# Nanobody design against a plant nuclear transport protein

This site posed a problem of mixed chemistry: a largely helical surface, bordered by strands, where hydrophobic side chains lay among histidines and charged residues. A binder had to cover the nonpolar parts without stranding polar groups away from water. The target was a predicted nuclear transport protein from Pentapetalae, possibly a single domain of it, and the binder was a 115-residue nanobody.

Target sequence: MEEQAEMVGRAFVDHYYHLFDTERASLSSLYQPTSMLSFEGQKIFGVDDITSKLNQLPFDQCKHLISTIDSQPSSPTGGIVVFVSGSLQLPGEEHHLRFSQMFHLIPTPQGSFFLQNDIFRLNYG

Starting nanobody: QVQLQESGGGLVQAGGSLRLSCAASGSDDMLIRGTWYRQAPGKQREWVATMLEGFKPTYASSVEGRFTLSRDNAKNTVYLQMNSLKPEDTAVYYCNLTLGFRKYWGQGTQVTVSS

Modelled complex:
């Protein structure tokens, strides 16, 4: 349980940020109509609006540099909470932006995981 | 010692199909992630598709609808079914597997699609 949550959580983080940085439109496959994103305090509901928000961010050609990943099972029924800290590198910027992000992965009725909750914060200081 | 064996590449006419496989041996660790990349001559390596434990597979937009990932956990093997192949699919295809916490690369298999 705990070891599998760690393995899946690390692999998920690698996958998520790879898509974000190189194939952002493909992120829609990780969300569902019930998903919620909090982006710098703005709450966005549902896969269509979340994907639209993420694709409109002024983070073109960005690279996420991951510092820490913490994963925990969220319940006996199979959910996983993942907490990430790192920095965001933008082209032409010498200063990296610090960020934190939390993902809550839960299974669909069909058994596949999806992002139920997603919380992103830039860390200014 | 973990070894990855990629197979299924070759020469095929446009519109044809190939099935790539990537089999791991020498590890009892759980298969967590299987990813295919490809690299055409003179180009950067590009992501093709990823299978992550517990999730539906994801695909690059250039191959979605034509390529399908699947797995056989009993054999620690990931498959890439490539249909409706185009000359622009010509590349060396590389498999990357995560077994437990460790990542492993295959040696690559050539796919050539003639017009």
């Amino acid at each position: 349980m705990e070891e599998q949550a760690e393995m899946v959580g690390r692999a998920f983080v690698d996958h998520y940020y790879h898509l974000f940085d190189t194939e952002r439109a493909s992120l829609s496959s990780l969300y569902q109509p019930t998903s919620m994103l909090s982006f710098e305090g703005q709450k966005i509901f549902g896969v269509d609006d979340i994907t639209s928000k993420l694709n409109q961010l002024p983070f073109d050609q960005c690279k996420h540099l991951i510092s820490t990943i913490d994963s925990q099972p969220s319940s006996p029924t199979g959910g996983i909470v993942v907490f990430v800290s790192g920095s965001l590198q933008l082209p032409g910027e010498e200063h990296h932006l610090r960020f934190s992000q939390m993902f809550h992965l839960i299974p669909t009725p069909q058994g596949s995981f999806f992002l139920q909750n997603d919380i992103f914060r830039l860390n200014y200081g | 010692q973990v070894q990855l064996q990629e197979s299924g590449g070759g020469l095929v006419q446009a519109g044809g199909s190939l099935r790539l496989s990537c089999a791991a041996s020498g590890s009892d660790d759980m298969l967590i992630r299987g990813t295919w990349y490809r690299q055409a001559p003179g180009k950067q390596r590009e992501w093709v598709a990823t299978m992550l434990e517990g999730f539906k597979p994801t695909y690059a937009s250039s191959v979605e609808g034509r390529f399908t990932l699947s797995r056989d956990n009993a054999k620690n093997t990931v498959y890439l079914q490539m249909n409706s192949l185009k000359p622009e699919d010509t590349a060396v295809y590389y498999c990357n597997l995560t077994l437990g916490f460790r990542k492993y690369w295959g040696q690559g298999t050539q796919v050539t699609v003639s017009s």

All structures and binding effects here were model predictions, not experimental findings. Numbering ran sequentially along each chain rather than by an antibody scheme. Every replacement was made in the nanobody, starting from the best design so far and judged against it.

Trial 1. Isoleucine went in place of Leu52, a CDR2 residue that lay against target Ala11 and Phe12. Computed binding went up, and the replacement was kept. Ile52 touched Ala11 and His15, suggesting that a branch nearer the backbone fitted this stretch of helix better.

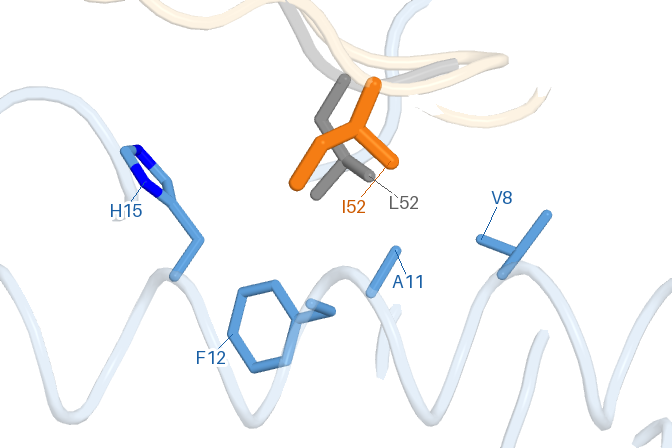
Isoleucine in place of Leu52 near Val8, Ala11, Phe12 and His15, with the old side chain gray, the new one orange and target residues blue. Dashes in these pictures mark polar contacts in a single prediction; the text goes by what most predictions agree on, which may be fewer bonds.

Trial 2. Valine was tried in place of Thr50, which rested on target His15 from CDR2. The design scored far below the best so far. No reliable binding pose emerged. Since the two side chains are similar in shape, the threonine hydroxyl may have mattered.

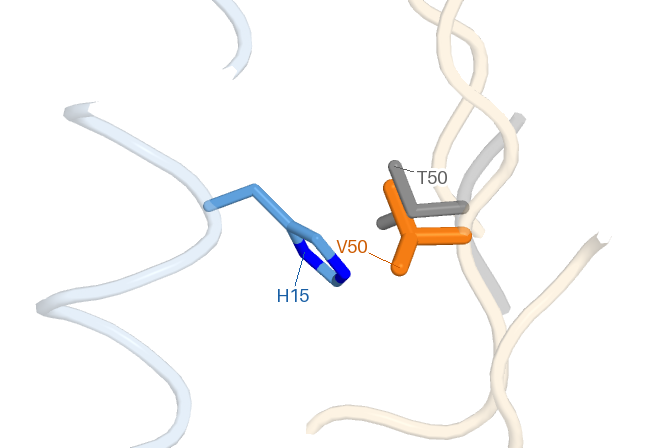
Valine in place of Thr50, with target His15.

Trial 3. CDR3 received arginine in place of Thr98, which had no stable target contact, and histidine in place of Phe101, which covered target Glu3, Glu6 and Met7. The pair was predicted to be harmful. Arg98 formed a salt bridge with Asp14, but His101 reached only Met7, so lost packing may have outweighed the new charge pair.

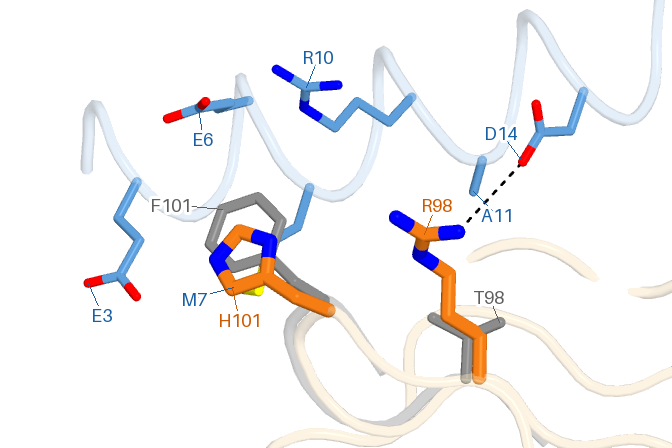
Arginine in place of Thr98 and histidine in place of Phe101, with target Glu3, Glu6, Met7, Arg10 and Asp14.

Trial 4. Arginine in place of Thr98, which lacked a steady target partner, was tested alone. Computed binding fell sharply. The complex could not be modelled with confidence, so the histidine could not simply be blamed for trial 3. Crowding or repulsion from the nanobody's own Arg33 was one possible cause.

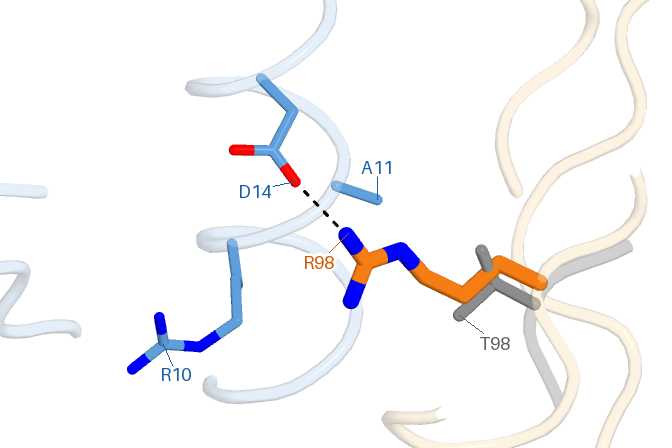
Arginine in place of Thr98, with target Arg10, Ala11 and Asp14.

Trial 5. CDR2 took serine in place of both Gly54, whose backbone hydrogen-bonded to that of target Phe113, and Thr58, which hydrogen-bonded to target His15. The design was predicted to bind much more weakly. Without a dependable pose, neither replacement could be singled out.

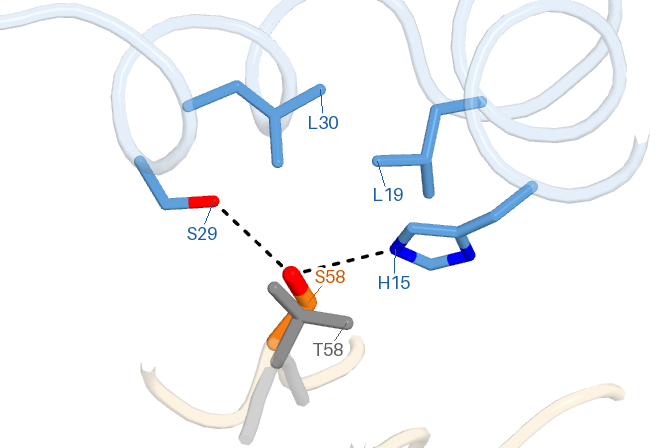
Serine in place of Thr58, with target His15, Leu19, Ser29 and Leu30.

Trial 6. Tyrosine went in place of both Ile32, which touched target Met7 and Val8 from CDR1, and Phe101, which lay over target Glu3, Glu6 and Met7. This scored well below the best design so far. The pose was uncertain, though extra bulk around Met7 might have been the obstacle.

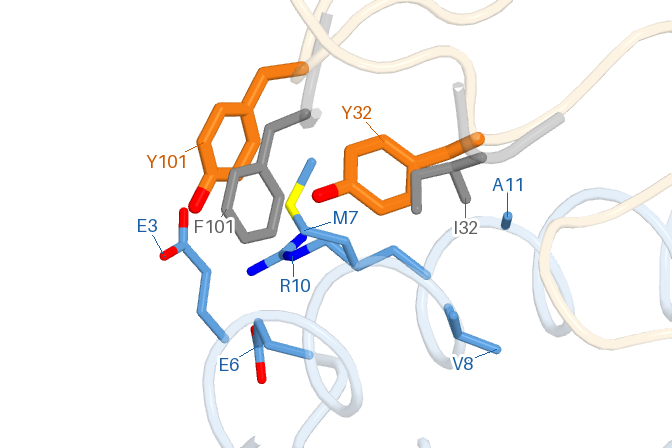
Tyrosine in place of Ile32 and Phe101, with target Glu3, Glu6, Met7 and Val8.

Trial 7. Leucine returned in place of Ile52, which touched target Ala11 and His15, alongside proline in place of CDR2's Lys56, which rested on target Ser112. Computed binding went down. Leu52 added Phe12 to its contacts, and Pro56 only grazed Ser112 and Phe113. The result agreed with trial 1, although proline may also have strained the loop.

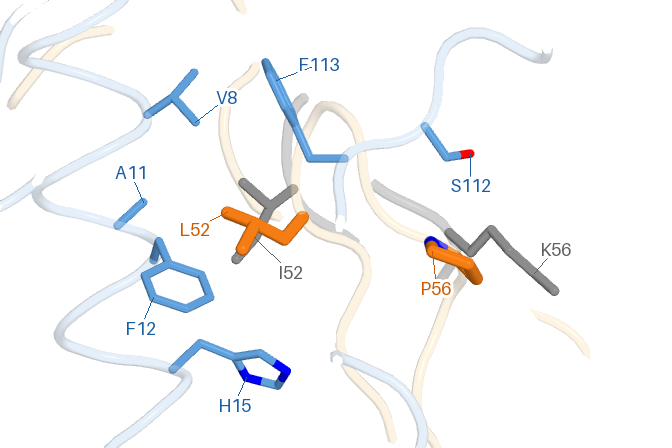
Leucine in place of Ile52 and proline in place of Lys56, with target Ala11, Phe12, His15, Ser112 and Phe113.

Trial 8. Isoleucine in place of Glu53, a CDR2 contact for target Val8, was combined with proline in place of Lys56, beside target Ser112. Together they were predicted to be very harmful. No convincing pose was found, leaving the cause open.

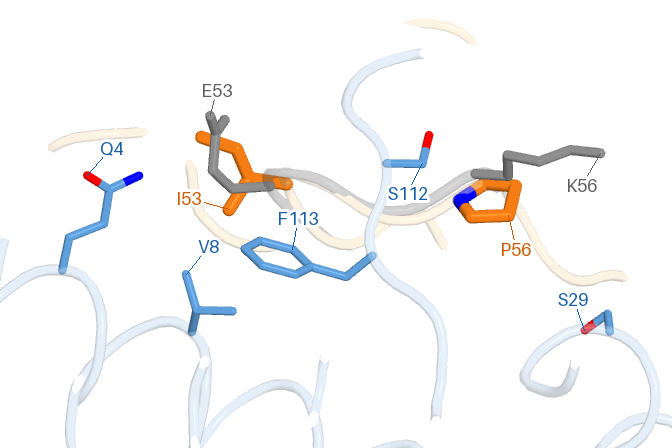
Isoleucine in place of Glu53 and proline in place of Lys56, with target Val8, Ser112 and Phe113.

Trial 9. Leucine went in place of CDR1's Arg33, which lay on target Ala11, and arginine in place of CDR3's Gly100, which just brushed target Met7. The design was predicted to bind much more tightly, and both replacements were carried forward. Leu33 still covered Ala11, while Arg100 lay along Met7 and formed a salt bridge with Glu3. Positive charge had in effect moved from a nonpolar partner to an acidic one, a plausible explanation that credited neither replacement alone.

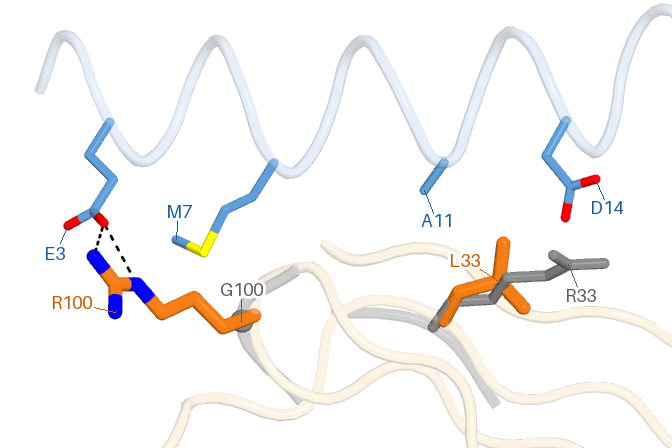
Leucine in place of Arg33 and arginine in place of Gly100, with target Glu3, Met7 and Ala11.

Trial 10. Alanine was put in place of Leu33, on target Ala11, and arginine in place of Thr98, still without a stable contact. The pair scored above the best design so far and was kept. Ala33 hardly reached Ala11, whereas Arg98 packed against Arg10 and Ala11 and made a salt bridge with Asp14. A small, neutral residue at 33 probably gave Arg98 room that it lacked in trials 3 and 4.

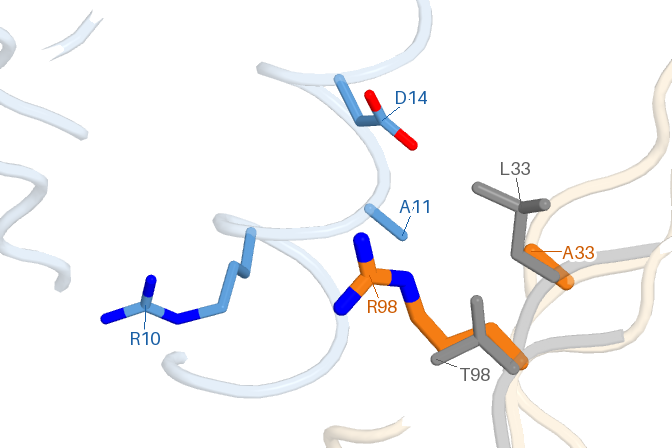
Alanine in place of Leu33 and arginine in place of Thr98, with target Arg10, Ala11 and Asp14.

Trial 11. Tryptophan in place of Ile52, on target Ala11 and His15, came with proline in place of CDR2's Phe55, which sat against target Phe12, Leu105 and Phe113. Computed binding dropped steeply. No trustworthy pose remained; overfilling one spot, emptying the other, or both could have been responsible.

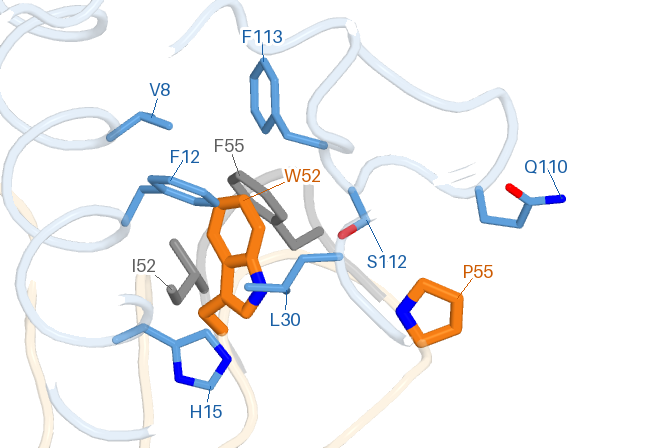
Tryptophan in place of Ile52 and proline in place of Phe55, with target Phe12, His15 and Phe113.

Trial 12. Valine went in place of Gly54, the backbone partner of target Phe113, and asparagine in place of CDR3's Lys103, which formed a salt bridge with target Asp14. The design scored far below the best so far. Val54 kept the hydrogen bond and added packing on Phe113, but Asn103 made no lasting contact. The lost salt bridge, strain at 54, or both were likely causes.

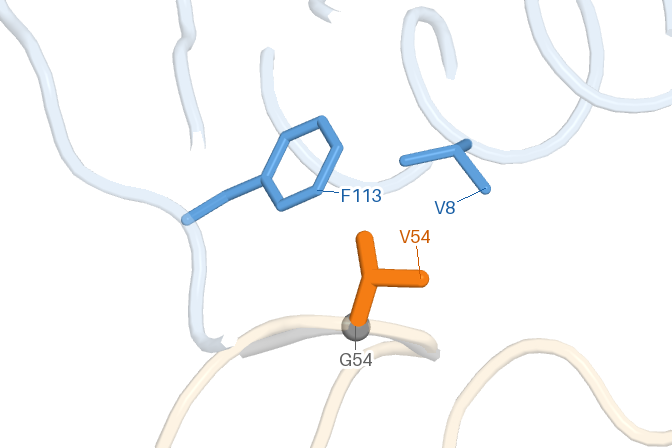
Valine in place of Gly54, with target Val8 and Phe113.

Trial 13. Valine in place of Gly54, bonded to target Phe113, was paired with serine in place of Lys103, the partner of target Asp14. Much weaker binding was predicted. Val54 behaved as before, and Ser103 also lost hold of Asp14, so the same explanations remained unseparated.

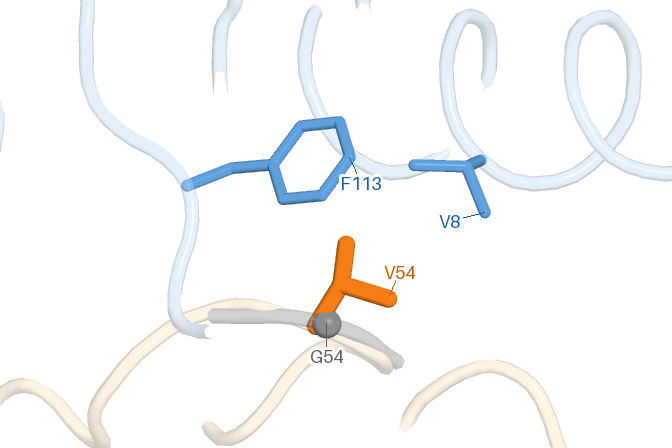
Valine in place of Gly54, beside target Val8 and Phe113.

Trial 14. Valine went in place of Ile32, now touching only target Met7, and phenylalanine in place of Lys56, which skimmed target Ser112. The pair was predicted to be harmless but no real help, and was not kept. Val32 still met Met7, while Phe56 packed against Gln110 and Ser112 and made a backbone hydrogen bond with the latter. These added contacts brought no evident net gain.

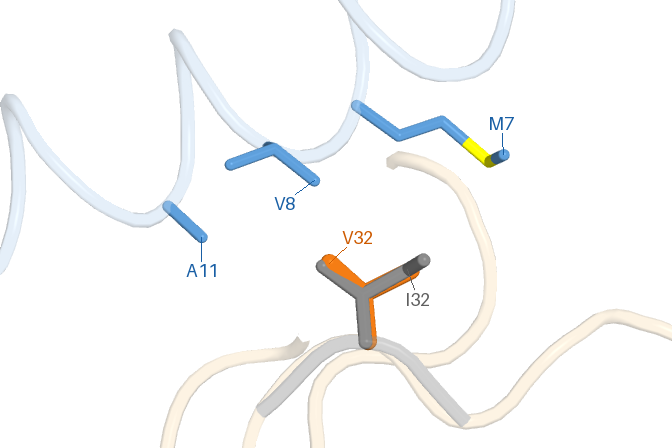
Valine in place of Ile32, with target Met7, Val8 and Ala11.

Trial 15. Tyrosine was tried in place of Phe55, which nestled against target Phe12, Leu105 and Phe113. Computed binding went down greatly. Tyr55 left Phe12 and Leu105 to lie on Pro107, Ser112 and Phe113, and the nanobody's Trp47 and Ile52 shifted their contacts too. The hydrophobic pocket apparently could not accommodate a hydroxyl, displacing the binder.

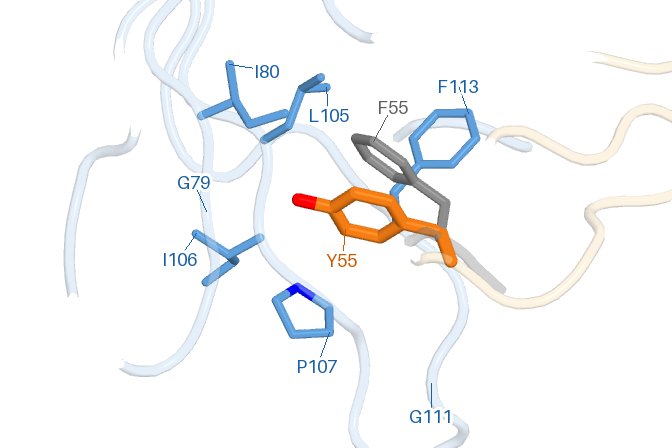
Tyrosine in place of Phe55, with the old binder overlaid on the new pose, near target Leu105, Pro107 and Phe113.

Trial 16. Aspartate went in place of Gly54, whose backbone paired with target Phe113. The replacement was predicted to be harmful. Asp54 retained the hydrogen bond and added packing on Phe113, so the contacts did not explain the loss. The loop may have needed glycine's small size or backbone freedom.

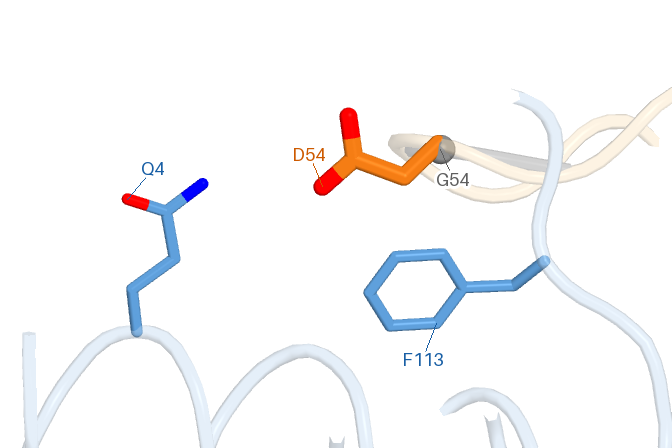
Aspartate in place of Gly54, with target Gln4 and Phe113.

Trial 17. Histidine in place of Ile32, on target Met7, accompanied leucine in place of Gly54, bonded to target Phe113. The design scored far below the best so far. His32 stayed on Met7, but Leu54 lost the backbone bond and met Gln4 and Val8 instead, while the nanobody's Trp47 and Ile52 also lost contacts. Bulk at 54 may have pushed the loop away, though histidine could have contributed.

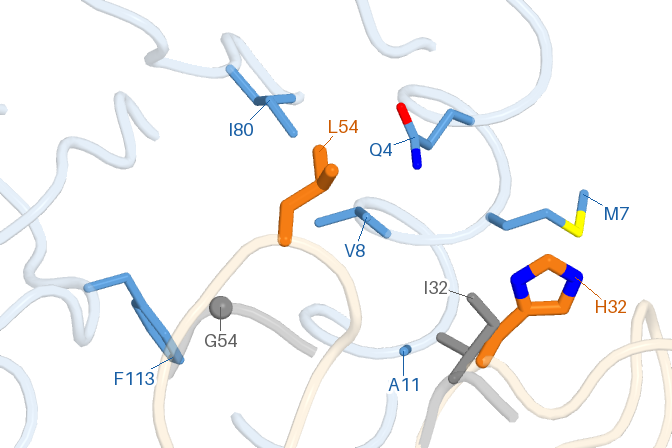
Histidine in place of Ile32 and leucine in place of Gly54, with target Gln4, Met7, Val8 and Phe113.

The best design overall came from trial 10 and carried Ala33, Ile52, Arg98 and Arg100. It had a confidently modelled interface and was predicted to bind much more tightly than the starting nanobody.

Final nanobody: QVQLQESGGGLVQAGGSLRLSCAASGSDDMLIAGTWYRQAPGKQREWVATMIEGFKPTYASSVEGRFTLSRDNAKNTVYLQMNSLKPEDTAVYYCNLRLRFRKYWGQGTQVTVSS

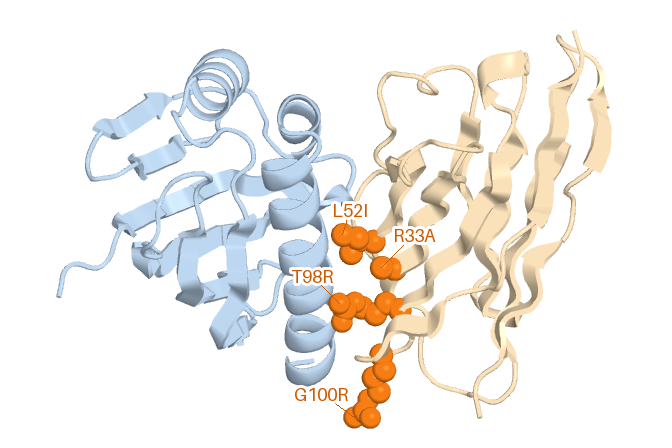
The final complex, with the target pale blue, the nanobody pale orange and side chains differing from the start as orange spheres.

For this target, the predictions favored a CDR2 that fitted closely: isoleucine at 52 against target Ala11 and His15, glycine at 54 pairing with the Phe113 backbone, and phenylalanine at 55 among Phe12, Leu105 and Phe113. The nanobody's Thr50 and Thr58 met target His15, and its unvaried framework residue Trp47 covered His15, His18, Leu19, Glu23 and Ser26.

In CDR3, they favored positive charges facing the target's acids, with Arg100 at Glu3 and both Arg98 and Lys103 at Asp14, although Arg98 was helpful only when introduced with alanine at 33. The better-scoring designs also kept phenylalanine at 101 and an aliphatic residue at 32 over target Met7. The clearest things to avoid, by these predictions, were valine at 50, tyrosine at 55, a side chain at 54, and arginine at 98 while Arg33 remained.